# Fitting a nanobody to an AP2/ERF family transcription factor

The target is an AP2/ERF family transcription factor from Enterobacterales, and the site is a patchwork of loops and strands where aliphatic side chains lie among glycines, polar residues and charges. The chemical problem is to cover the greasy parts while finding partners for any polar groups cut off from water.

Target sequence: MRNSISLIELKRLLHYDHDTGVFTRKISWKNTHPVGSIVGVVDRDGYLKAVVKGKTYLLHRLAWFYVHGSWPVGTIDHIDLDKQNNKIANLRDISFSCNLRNRKKRKNNKSGYKGVCWSNKGAGWRASICVNKKITYLGTFANKEDAALAYDRAAILLHGEYARLNFAGERGHENA

Starting nanobody (VHH): EVQLVESGGGLVQAGGSLRLSCVASGIILGSNQVAWYRQPPGNERDWVATILLRYTSYADSVKGRFTVSRDNAKNTLYLQMNSLEPEDTATYYCWDENNDIWGQGTLVTVSS

Modelled complex:
């Protein structure tokens, strides 16, 4: 398990402005980082990052955590494709967009399976399921069909016979 | 070879204005977080203003009087200082946080 800053500590150290997407310091670290100064530098890939309590964070992930109280399940996508625009309205958790139980498969669902999306950071197909309005991570798989099976097994455990599955009628394969 | 060079300092009467420049060479300021600091005589270096992308932030003592800006085509950071007060007397430095590089400073003296 990675050591991660708590929400209480994050809000004690930094202020996040929803309208600008900018973090500023609430506590001075040293002469070059006084109260009110802007947090972050642009990394070589174009993302904003900062060291907070000795650990490096991507600021779009910190913004999500700051606002929602939980870390993103998957990769945060910048809706306007500007990697430096960290307004919360411009951020979406890609894995969250894959769980659309109340809708037909969306045109932009690249996997073709419920609860299955490509994860750049995991280098594979991420399986997830929505339980009580929270996204539950089920694993990352090289094969999207294996991710779809993982979704189906979780759906069966959670919803029983009323589960809507990727592979209707498939019951004999427990470990796929 | 990597340098930040400040200019535009000098002697000015209280209530006057100056515009400071910080020209970068050997690096591209671009999207870097860059800032102005000042060191009053006999005192510690104090933060004045920061620019990151399109966002700016100012120390309370200079809000409404100072404006930081950047011209990426000229690779230059500016500080427009209006309504100068004797307490603004200091050596002004620019700083690039991404590369941790300071300029050599430019002296501003505000007389009564």
């Amino acid at each position: 398990m990675r050591n991660s800053i708590s929400l209480i500590e994050l809000k004690r150290l930094l202020h996040y402005d929803h309208d600008t997407g900018v973090f500023t310091r609430k506590i001075s670290w040293k002469n070059t980082h006084p109260v009110g100064s802007i947090v972050g530098v642009v990394d070589r890939d174009g993302y904003l990052k900062a060291v907070v309590k000795g650990k490096t964070y991507l600021l779009h992930r910190l913004a999500w955590f700051y606002v929602h109280g939980s870390w993103p399940v998957g990769t945060i996508d910048h809706i306007d494709l500007d990697k430096q625009n960290n307004k919360i309205a411009n951020l979406r958790d890609i894995s969250f967009s894959c769980n659309l139980r109340n809708r037909k498969k969306r045109k932009n669902n690249k996997s073709g399976y419920k609860g299955v999306c490509w994860s750049n950071k995991g280098a594979g197909w991420r399986a997830s399921i929505c339980v009580n309005k929270k996204i539950t991570y089920l694993g990352t798989f090289a094969n999207k069909e294996d991710a779809a099976l993982a979704y189906d097994r979780a759906a069966i455990l959670l919803h029983g016979e009323y589960a809507r599955l990727n592979f209707a009628g498939e019951r004999g394969h427990e470990n796929a | 070879e990597v340098q930040l060079v400040e200019s535009g300092g000098g002697l000015v009467q209280a209530g006057g204005s100056l515009r400071l420049s910080c020209v970068a060479s050997g690096i591209i300021l671009g999207s870097n977080q860059v800032a102005w600091y000042r060191q009053p005589p006999g005192n510690e270096r104090d933060w004045v203003a920061t620019i990151l992308l399109r966002y700016t932030s100012y120390a309370d003592s200079v809000k409404g009087r100072f404006t930081v800006s950047r011209d990426n085509a000229k690779n230059t950071l500016y500080l427009q200082m209006n309504s100068l007060e004797p307490e603004d007397t200091a050596t002004y430095y620019c700083w690039d946080e991404n590369n941790d590089i300071w300029g050599q400073g430019t002296l501003v003296t505000v007389s009564s």

All structures and binding outcomes here are computed, and none is measured. Numbering runs sequentially along each chain, not by an antibody scheme. Mutations are always in the binder, and each trial is compared with the baseline, the best design so far.

## Trial 1: Tyr55→Leu

Tyr55→Leu is predicted to destabilize binding. It trades an aromatic ring and its hydroxyl in CDR2 for a smaller, branched hydrocarbon. Neither the start nor the variant can be placed reliably on the target, so contacts cannot explain the loss. The start remains the baseline.

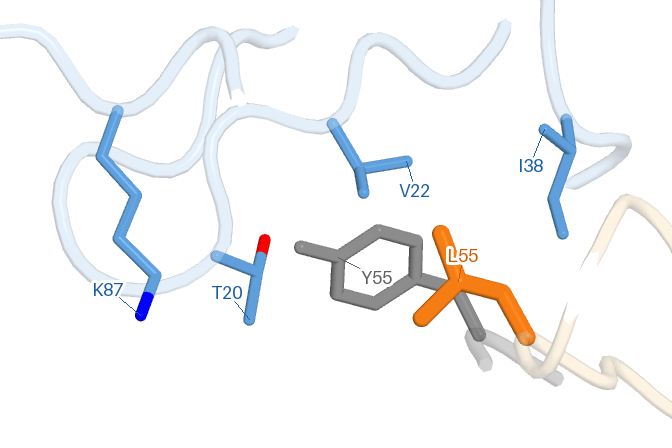
Tyr55→Leu near target Thr20, Val22 and Ile38, with the old side chain gray, the new one orange and target residues blue. Here and below, any dashes link polar atoms that lie close in one sampled model; the text counts only contacts that most of the models share.

## Trial 2: Tyr55→Phe + Ser57→Gly

The likely effect of Tyr55→Phe + Ser57→Gly is weaker predicted binding. CDR2 gives up two hydroxyls and gains a flexible glycine. The binding mode is still unresolved, and neither mutation can be singled out. Both are dropped.

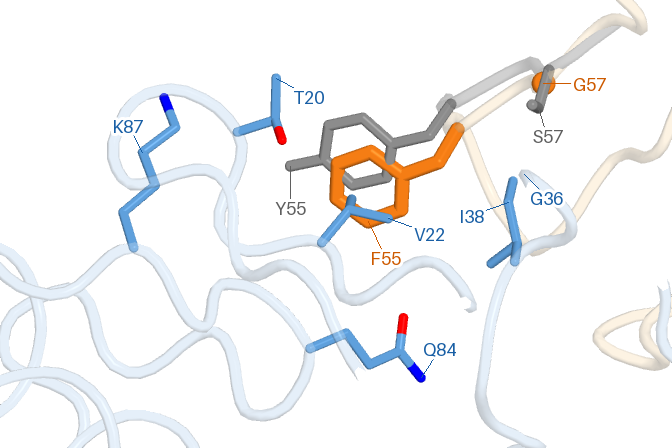
Tyr55→Phe + Ser57→Gly with target Val22, Gly36, Ile38 and Gln84.

## Trial 3: Asn98→Trp

For Asn98→Trp, the computed verdict is a loss. A large indole replaces a small amide in CDR3, but the added surface yields no well-defined complex, leaving the cause unknown. The baseline is unchanged.

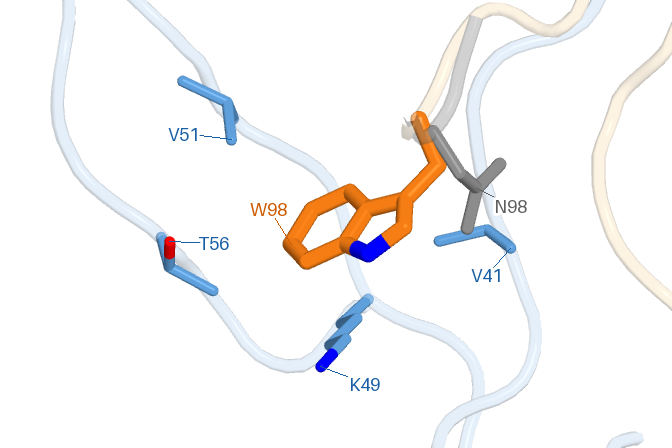
Asn98→Trp with target Val41, Lys49 and Val51, the old binder overlaid on the new pose.

## Trial 4: Val34→Leu + Asn98→Arg

With Val34→Leu + Asn98→Arg in place, predicted binding rises sharply. The nanobody now adopts a defined position on the target, yet neither Leu34 in CDR1 nor Arg98 in CDR3 makes a consistent contact with it.

The benefit may be indirect, with leucine adjusting the packing beneath the loops or arginine changing the shape of CDR3. This trial cannot separate the two, and both enter the baseline.

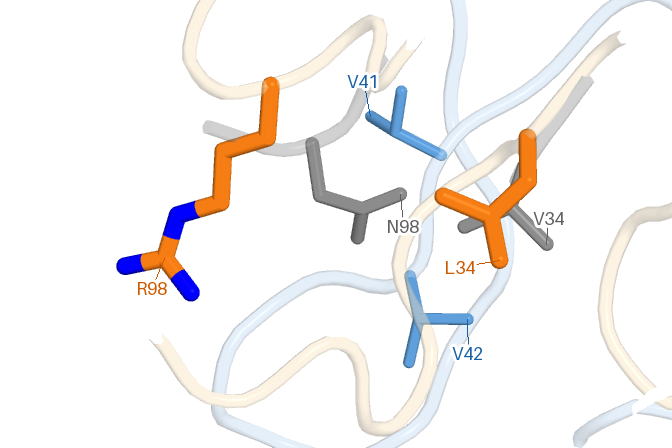
Val34→Leu + Asn98→Arg with target Val41 and Val42.

## Trial 5: Ser31→Asn

Introducing Ser31→Asn leaves predicted affinity about the same. Either side chain at this CDR1 position rests against target Val42, suggesting that the amide fits but adds nothing useful. The baseline keeps Ser31.

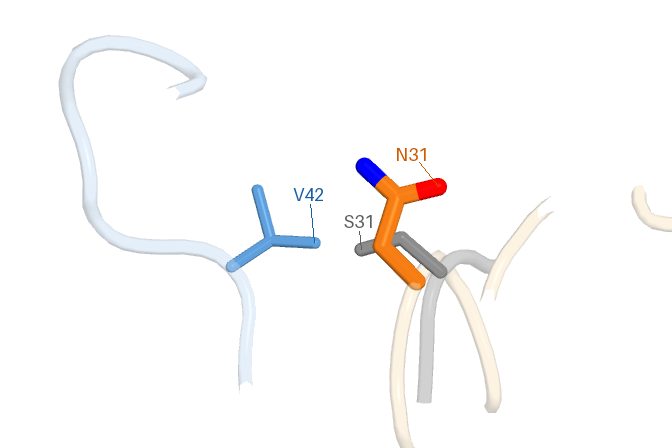
Ser31→Asn beside target Val42.

## Trial 6: Gln33→Arg + Leu52→Thr + Arg54→Lys

Adding Gln33→Arg + Leu52→Thr + Arg54→Lys is expected to make binding much weaker. In the baseline, Gln33 in CDR1 hydrogen-bonds to the backbone of target Ile38 and Gly40. In CDR2, Leu52 lies against those same residues, and Arg54 forms a salt bridge with target Asp82.

The variant has no reliable placement and is discarded. Arginine may be too long for the backbone bonds, threonine offers less nonpolar surface, and lysine keeps the charge but lacks arginine's forked head. Any of these could contribute.

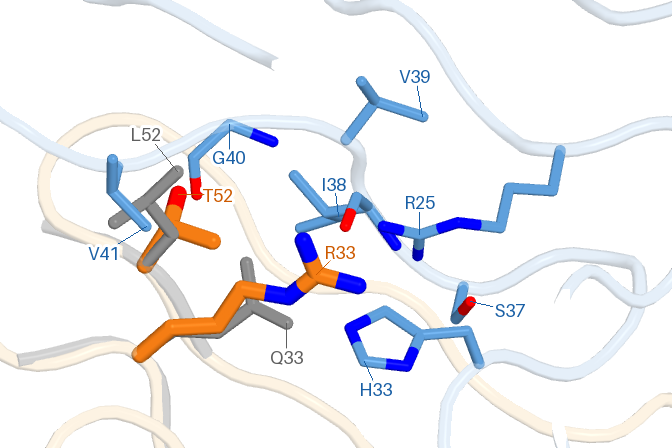
Gln33→Arg + Leu52→Thr overlaid on the earlier pose, with target Ile38, Val39 and Gly40.

## Trial 7: Leu52→Ile

Leu52→Ile is modelled as strongly destabilizing for binding. Leucine fits against target Ile38 and Gly40, whereas its isomer leaves the complex unresolved. Isoleucine is similarly hydrophobic but branches closer to the backbone, so shape probably matters here: a target glycine allows a close approach that the shifted branch may obstruct. Leu52 stays.

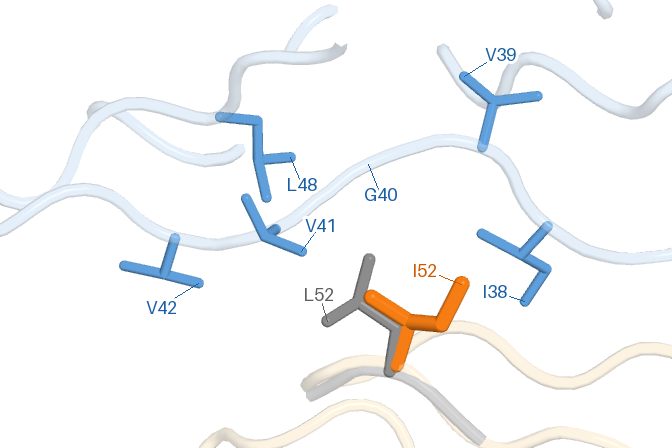
Leu52→Ile overlaid on the earlier pose, with target Ile38, Gly40 and Leu48.

## Trial 8: Trp95→Tyr

The predicted effect of Trp95→Tyr is stronger binding. Both rings at this CDR3 position press against target Thr32, so the contacts alone do not explain the gain. The smaller phenol may sit more comfortably against this polar loop. Tyr95 joins the baseline.

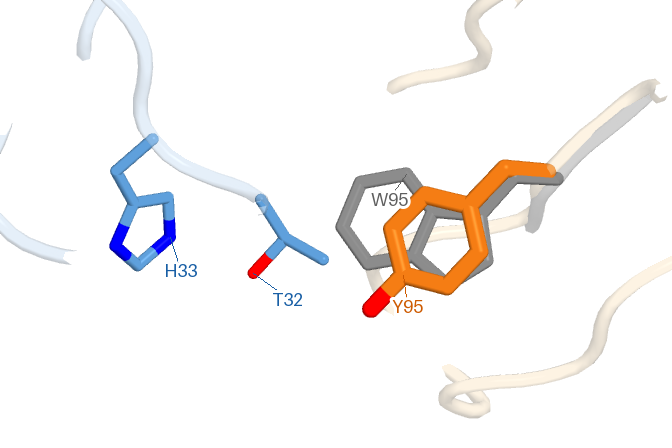
Trp95→Tyr beside target Thr32 and His33.

## Trial 9: Ser57→Pro + Tyr95→Ile + Glu97→Gln

For Ser57→Pro + Tyr95→Ile + Glu97→Gln, the computed verdict is a large loss. Beforehand, Ser57 hydrogen-bonds to the target backbone at Gly36 and lies against target Ile38. Tyr95 covers target Thr32, and Glu97 in CDR3 hydrogen-bonds to target His33.

Afterwards no dependable pose remains. Proline cannot donate a hydrogen bond, isoleucine lacks a flat ring, and glutamine removes a charge. Their shares in the loss are unknown, and none is kept.

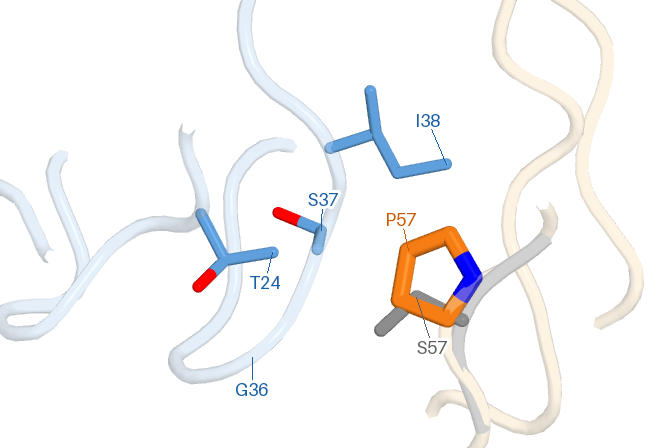
Ser57→Pro overlaid on the earlier pose, with target Gly36, Ser37 and Ile38.

## Trial 10: Ser31→Asn + Leu52→Pro + Arg54→Asn

With Ser31→Asn + Leu52→Pro + Arg54→Asn in place, predicted binding falls steeply, and the pose becomes uncertain. Ser31→Asn alone is neutral in trial 5, which points toward the CDR2 pair. Proline probably cannot reproduce leucine's fit over target Ile38 and Gly40, and uncharged asparagine cannot form a salt bridge with target Asp82. The baseline stands.

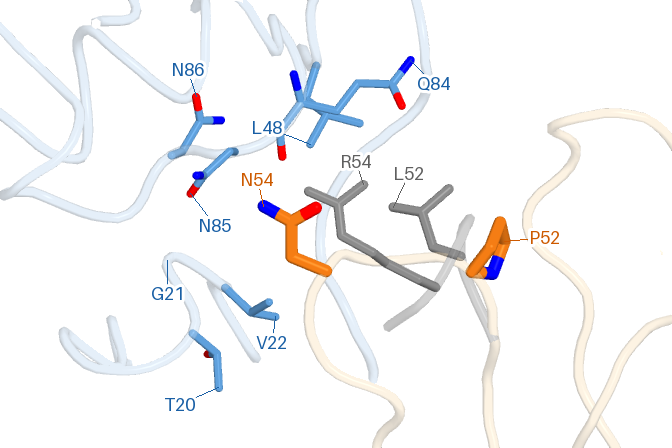
Leu52→Pro + Arg54→Asn overlaid on the earlier pose, with target Val22, Leu48 and Gln84.

## Trial 11: Gly30→Lys + Gln33→Asn + Ser57→Thr

Introducing Gly30→Lys + Gln33→Asn + Ser57→Thr raises predicted affinity. Position 30 in CDR1 has no lasting target contact before or after. Asn33 preserves the backbone hydrogen bonds to target Ile38 and Gly40, while Thr57 preserves serine's contacts with target Gly36 and Ile38. Elsewhere, framework Tyr37 gains a hydrogen bond to the backbone of target Asn31.

The shorter amide may draw the surfaces together, and threonine's methyl may improve packing, but no single mutation can be credited. All three are carried forward.

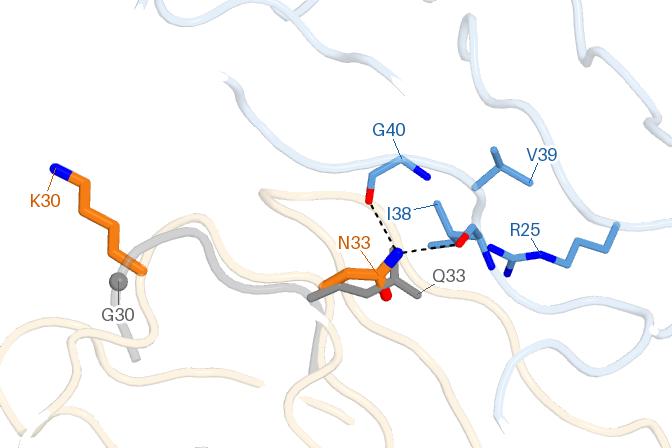
Gly30→Lys + Gln33→Asn with target Arg25, Ile38 and Gly40.

## Trial 12: Asn33→Tyr + Tyr55→Trp + Arg98→Lys

Adding Asn33→Tyr + Tyr55→Trp + Arg98→Lys is expected to weaken binding greatly. In the baseline, Asn33 bonds to the target backbone, Tyr55 meets target Val22 and hydrogen-bonds to the backbone of target Gln84, and Arg98 only grazes target Val42.

The variant cannot be positioned with confidence and is dropped. Crowding by the larger side chains at binder positions 33 and 55 is plausible, though a cost from lysine cannot be excluded.

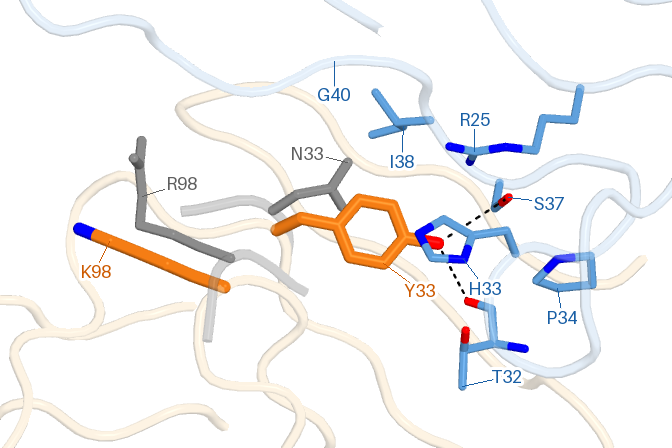
Asn33→Tyr + Arg98→Lys with target Arg25, His33, Ile38 and Gly40.

## Trial 13: Tyr55→Phe

Tyr55→Phe is predicted to be roughly neutral for binding. The ring still lies against target Val22, while the hydrogen bond to the backbone of target Gln84 disappears. That bond apparently adds little, perhaps because water is an equally good partner. Tyr55 remains in the baseline.

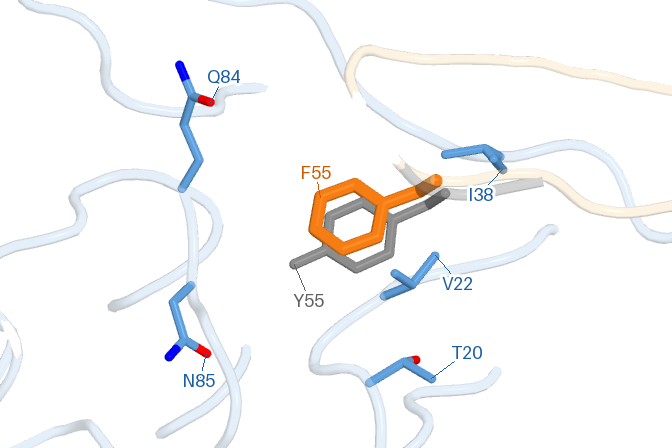
Tyr55→Phe with target Thr20, Val22 and Gln84.

## Trial 14: Leu53→Tyr + Thr56→Leu

The modelled effect of Leu53→Tyr + Thr56→Leu in CDR2 is much weaker binding. Leu53 nestles among target Val42, Leu48 and Gln84, but tyrosine retains only the Gln84 contact. Binder position 56 just brushes target Ile38 in either form.

Losing two hydrophobic partners is the likelier cause, as a long, rigid phenol may not fit where leucine does, although the mutations are not tested separately. Neither is kept.

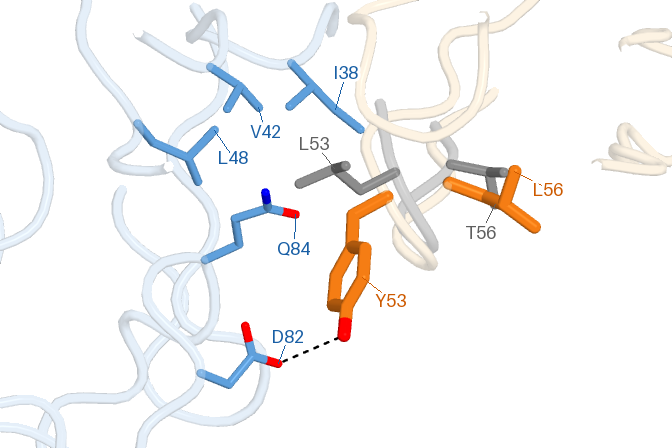
Leu53→Tyr + Thr56→Leu with target Ile38, Val42, Leu48 and Gln84.

## Trial 15: Asn33→Gln + Arg98→Asn

For Asn33→Gln + Arg98→Asn, which restores two starting residues, the computed verdict is a large loss. Gln33 still bonds to the backbone of target Ile38 and Gly40, and Asn98 settles against target Val41 where arginine skims target Val42.

Other contacts shift too. Binder Tyr37 loses its bond to target Asn31, binder Leu52 leaves target Gly40, and binder Tyr55 switches its hydrogen bond from the backbone of target Gln84 to that of Thr20. This suggests a poorer seating of the whole interface. The baseline keeps Asn33 and Arg98.

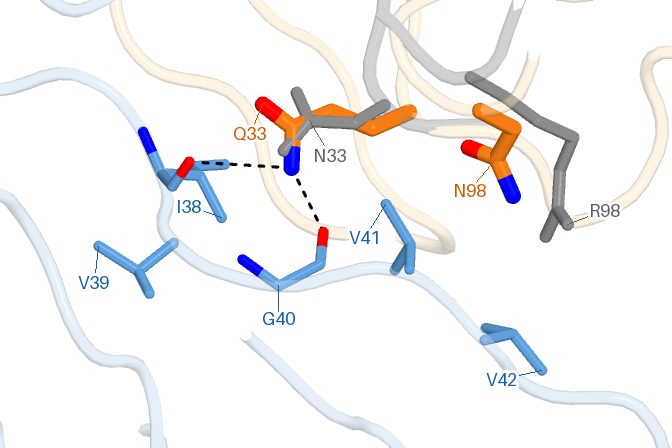
Asn33→Gln + Arg98→Asn along target Ile38 through Val42.

## Trial 16: Tyr95→Trp + Glu97→Gln + Arg98→Asp

With Tyr95→Trp + Glu97→Gln + Arg98→Asp in place, predicted binding falls sharply, and no clear pose survives. In the baseline, Glu97 forms a salt bridge with target Arg25 and both hydrogen-bonds to and rests on target His33. Glutamine cannot supply that charge pairing. Tryptophan undoes the earlier gain beside target Thr32, and aspartate reverses the charge near target Val42. All three may contribute, and none is adopted.

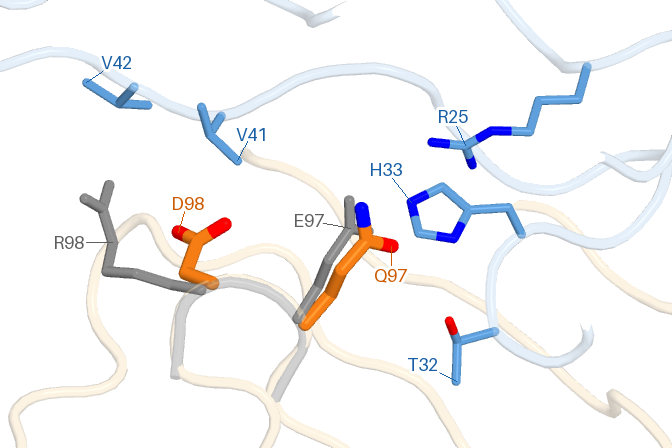
Glu97→Gln + Arg98→Asp overlaid on the earlier pose, with target Arg25, His33 and Val42.

## The final design

The best design is that of trial 11, carrying Gly30→Lys + Gln33→Asn + Val34→Leu + Ser57→Thr + Trp95→Tyr + Asn98→Arg. Its predicted binding is far better than the start's, and its interface is modelled with confidence.

Final sequence: EVQLVESGGGLVQAGGSLRLSCVASGIILKSNNLAWYRQPPGNERDWVATILLRYTTYADSVKGRFTVSRDNAKNTLYLQMNSLEPEDTATYYCYDERNDIWGQGTLVTVSS

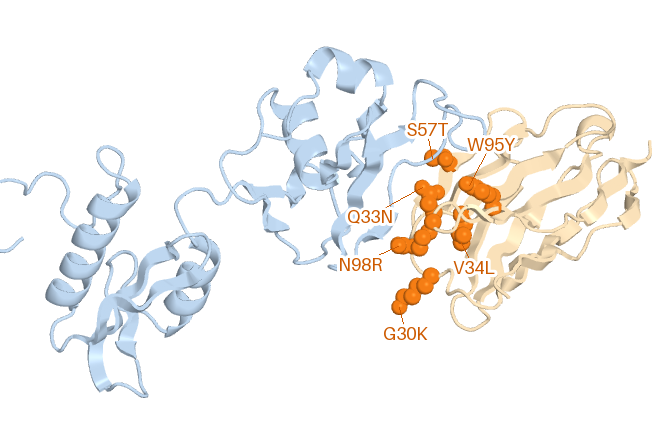
The final complex, with the target pale blue, the binder pale orange and side chains that differ from the start as orange spheres.

## What this target wants from a binder

The predictions favor a closely fitted hydrophobic center in CDR2, with Leu52 over target Ile38, Gly40 and Leu48, and Leu53 against target Val42, Leu48 and Gln84. Alongside it, they favor compact polar side chains that reach the target backbone: binder Asn33 for Ile38 and Gly40, and binder Thr57 for Gly36.

Around this center, tyrosine is preferred to tryptophan at binder position 95, while tyrosine or phenylalanine serves at 55 and serine or asparagine at 31. The favored design pairs binder Arg54 with target Asp82 and binder Glu97 with target Arg25, though neither bridge is tested alone. Framework Tyr37, Trp47 and Trp102 extend the interface along the target loop from Asn31 to Ser37. Binder Leu34 and Arg98 appear worth keeping together despite little direct contact.

The predictions disfavor isoleucine at binder position 52, as well as combinations that put proline in CDR2, add bulk at 33 or 53, or neutralize the salt bridges. At this site, modelled binding appears to depend on side-chain shape and length as much as on chemical class.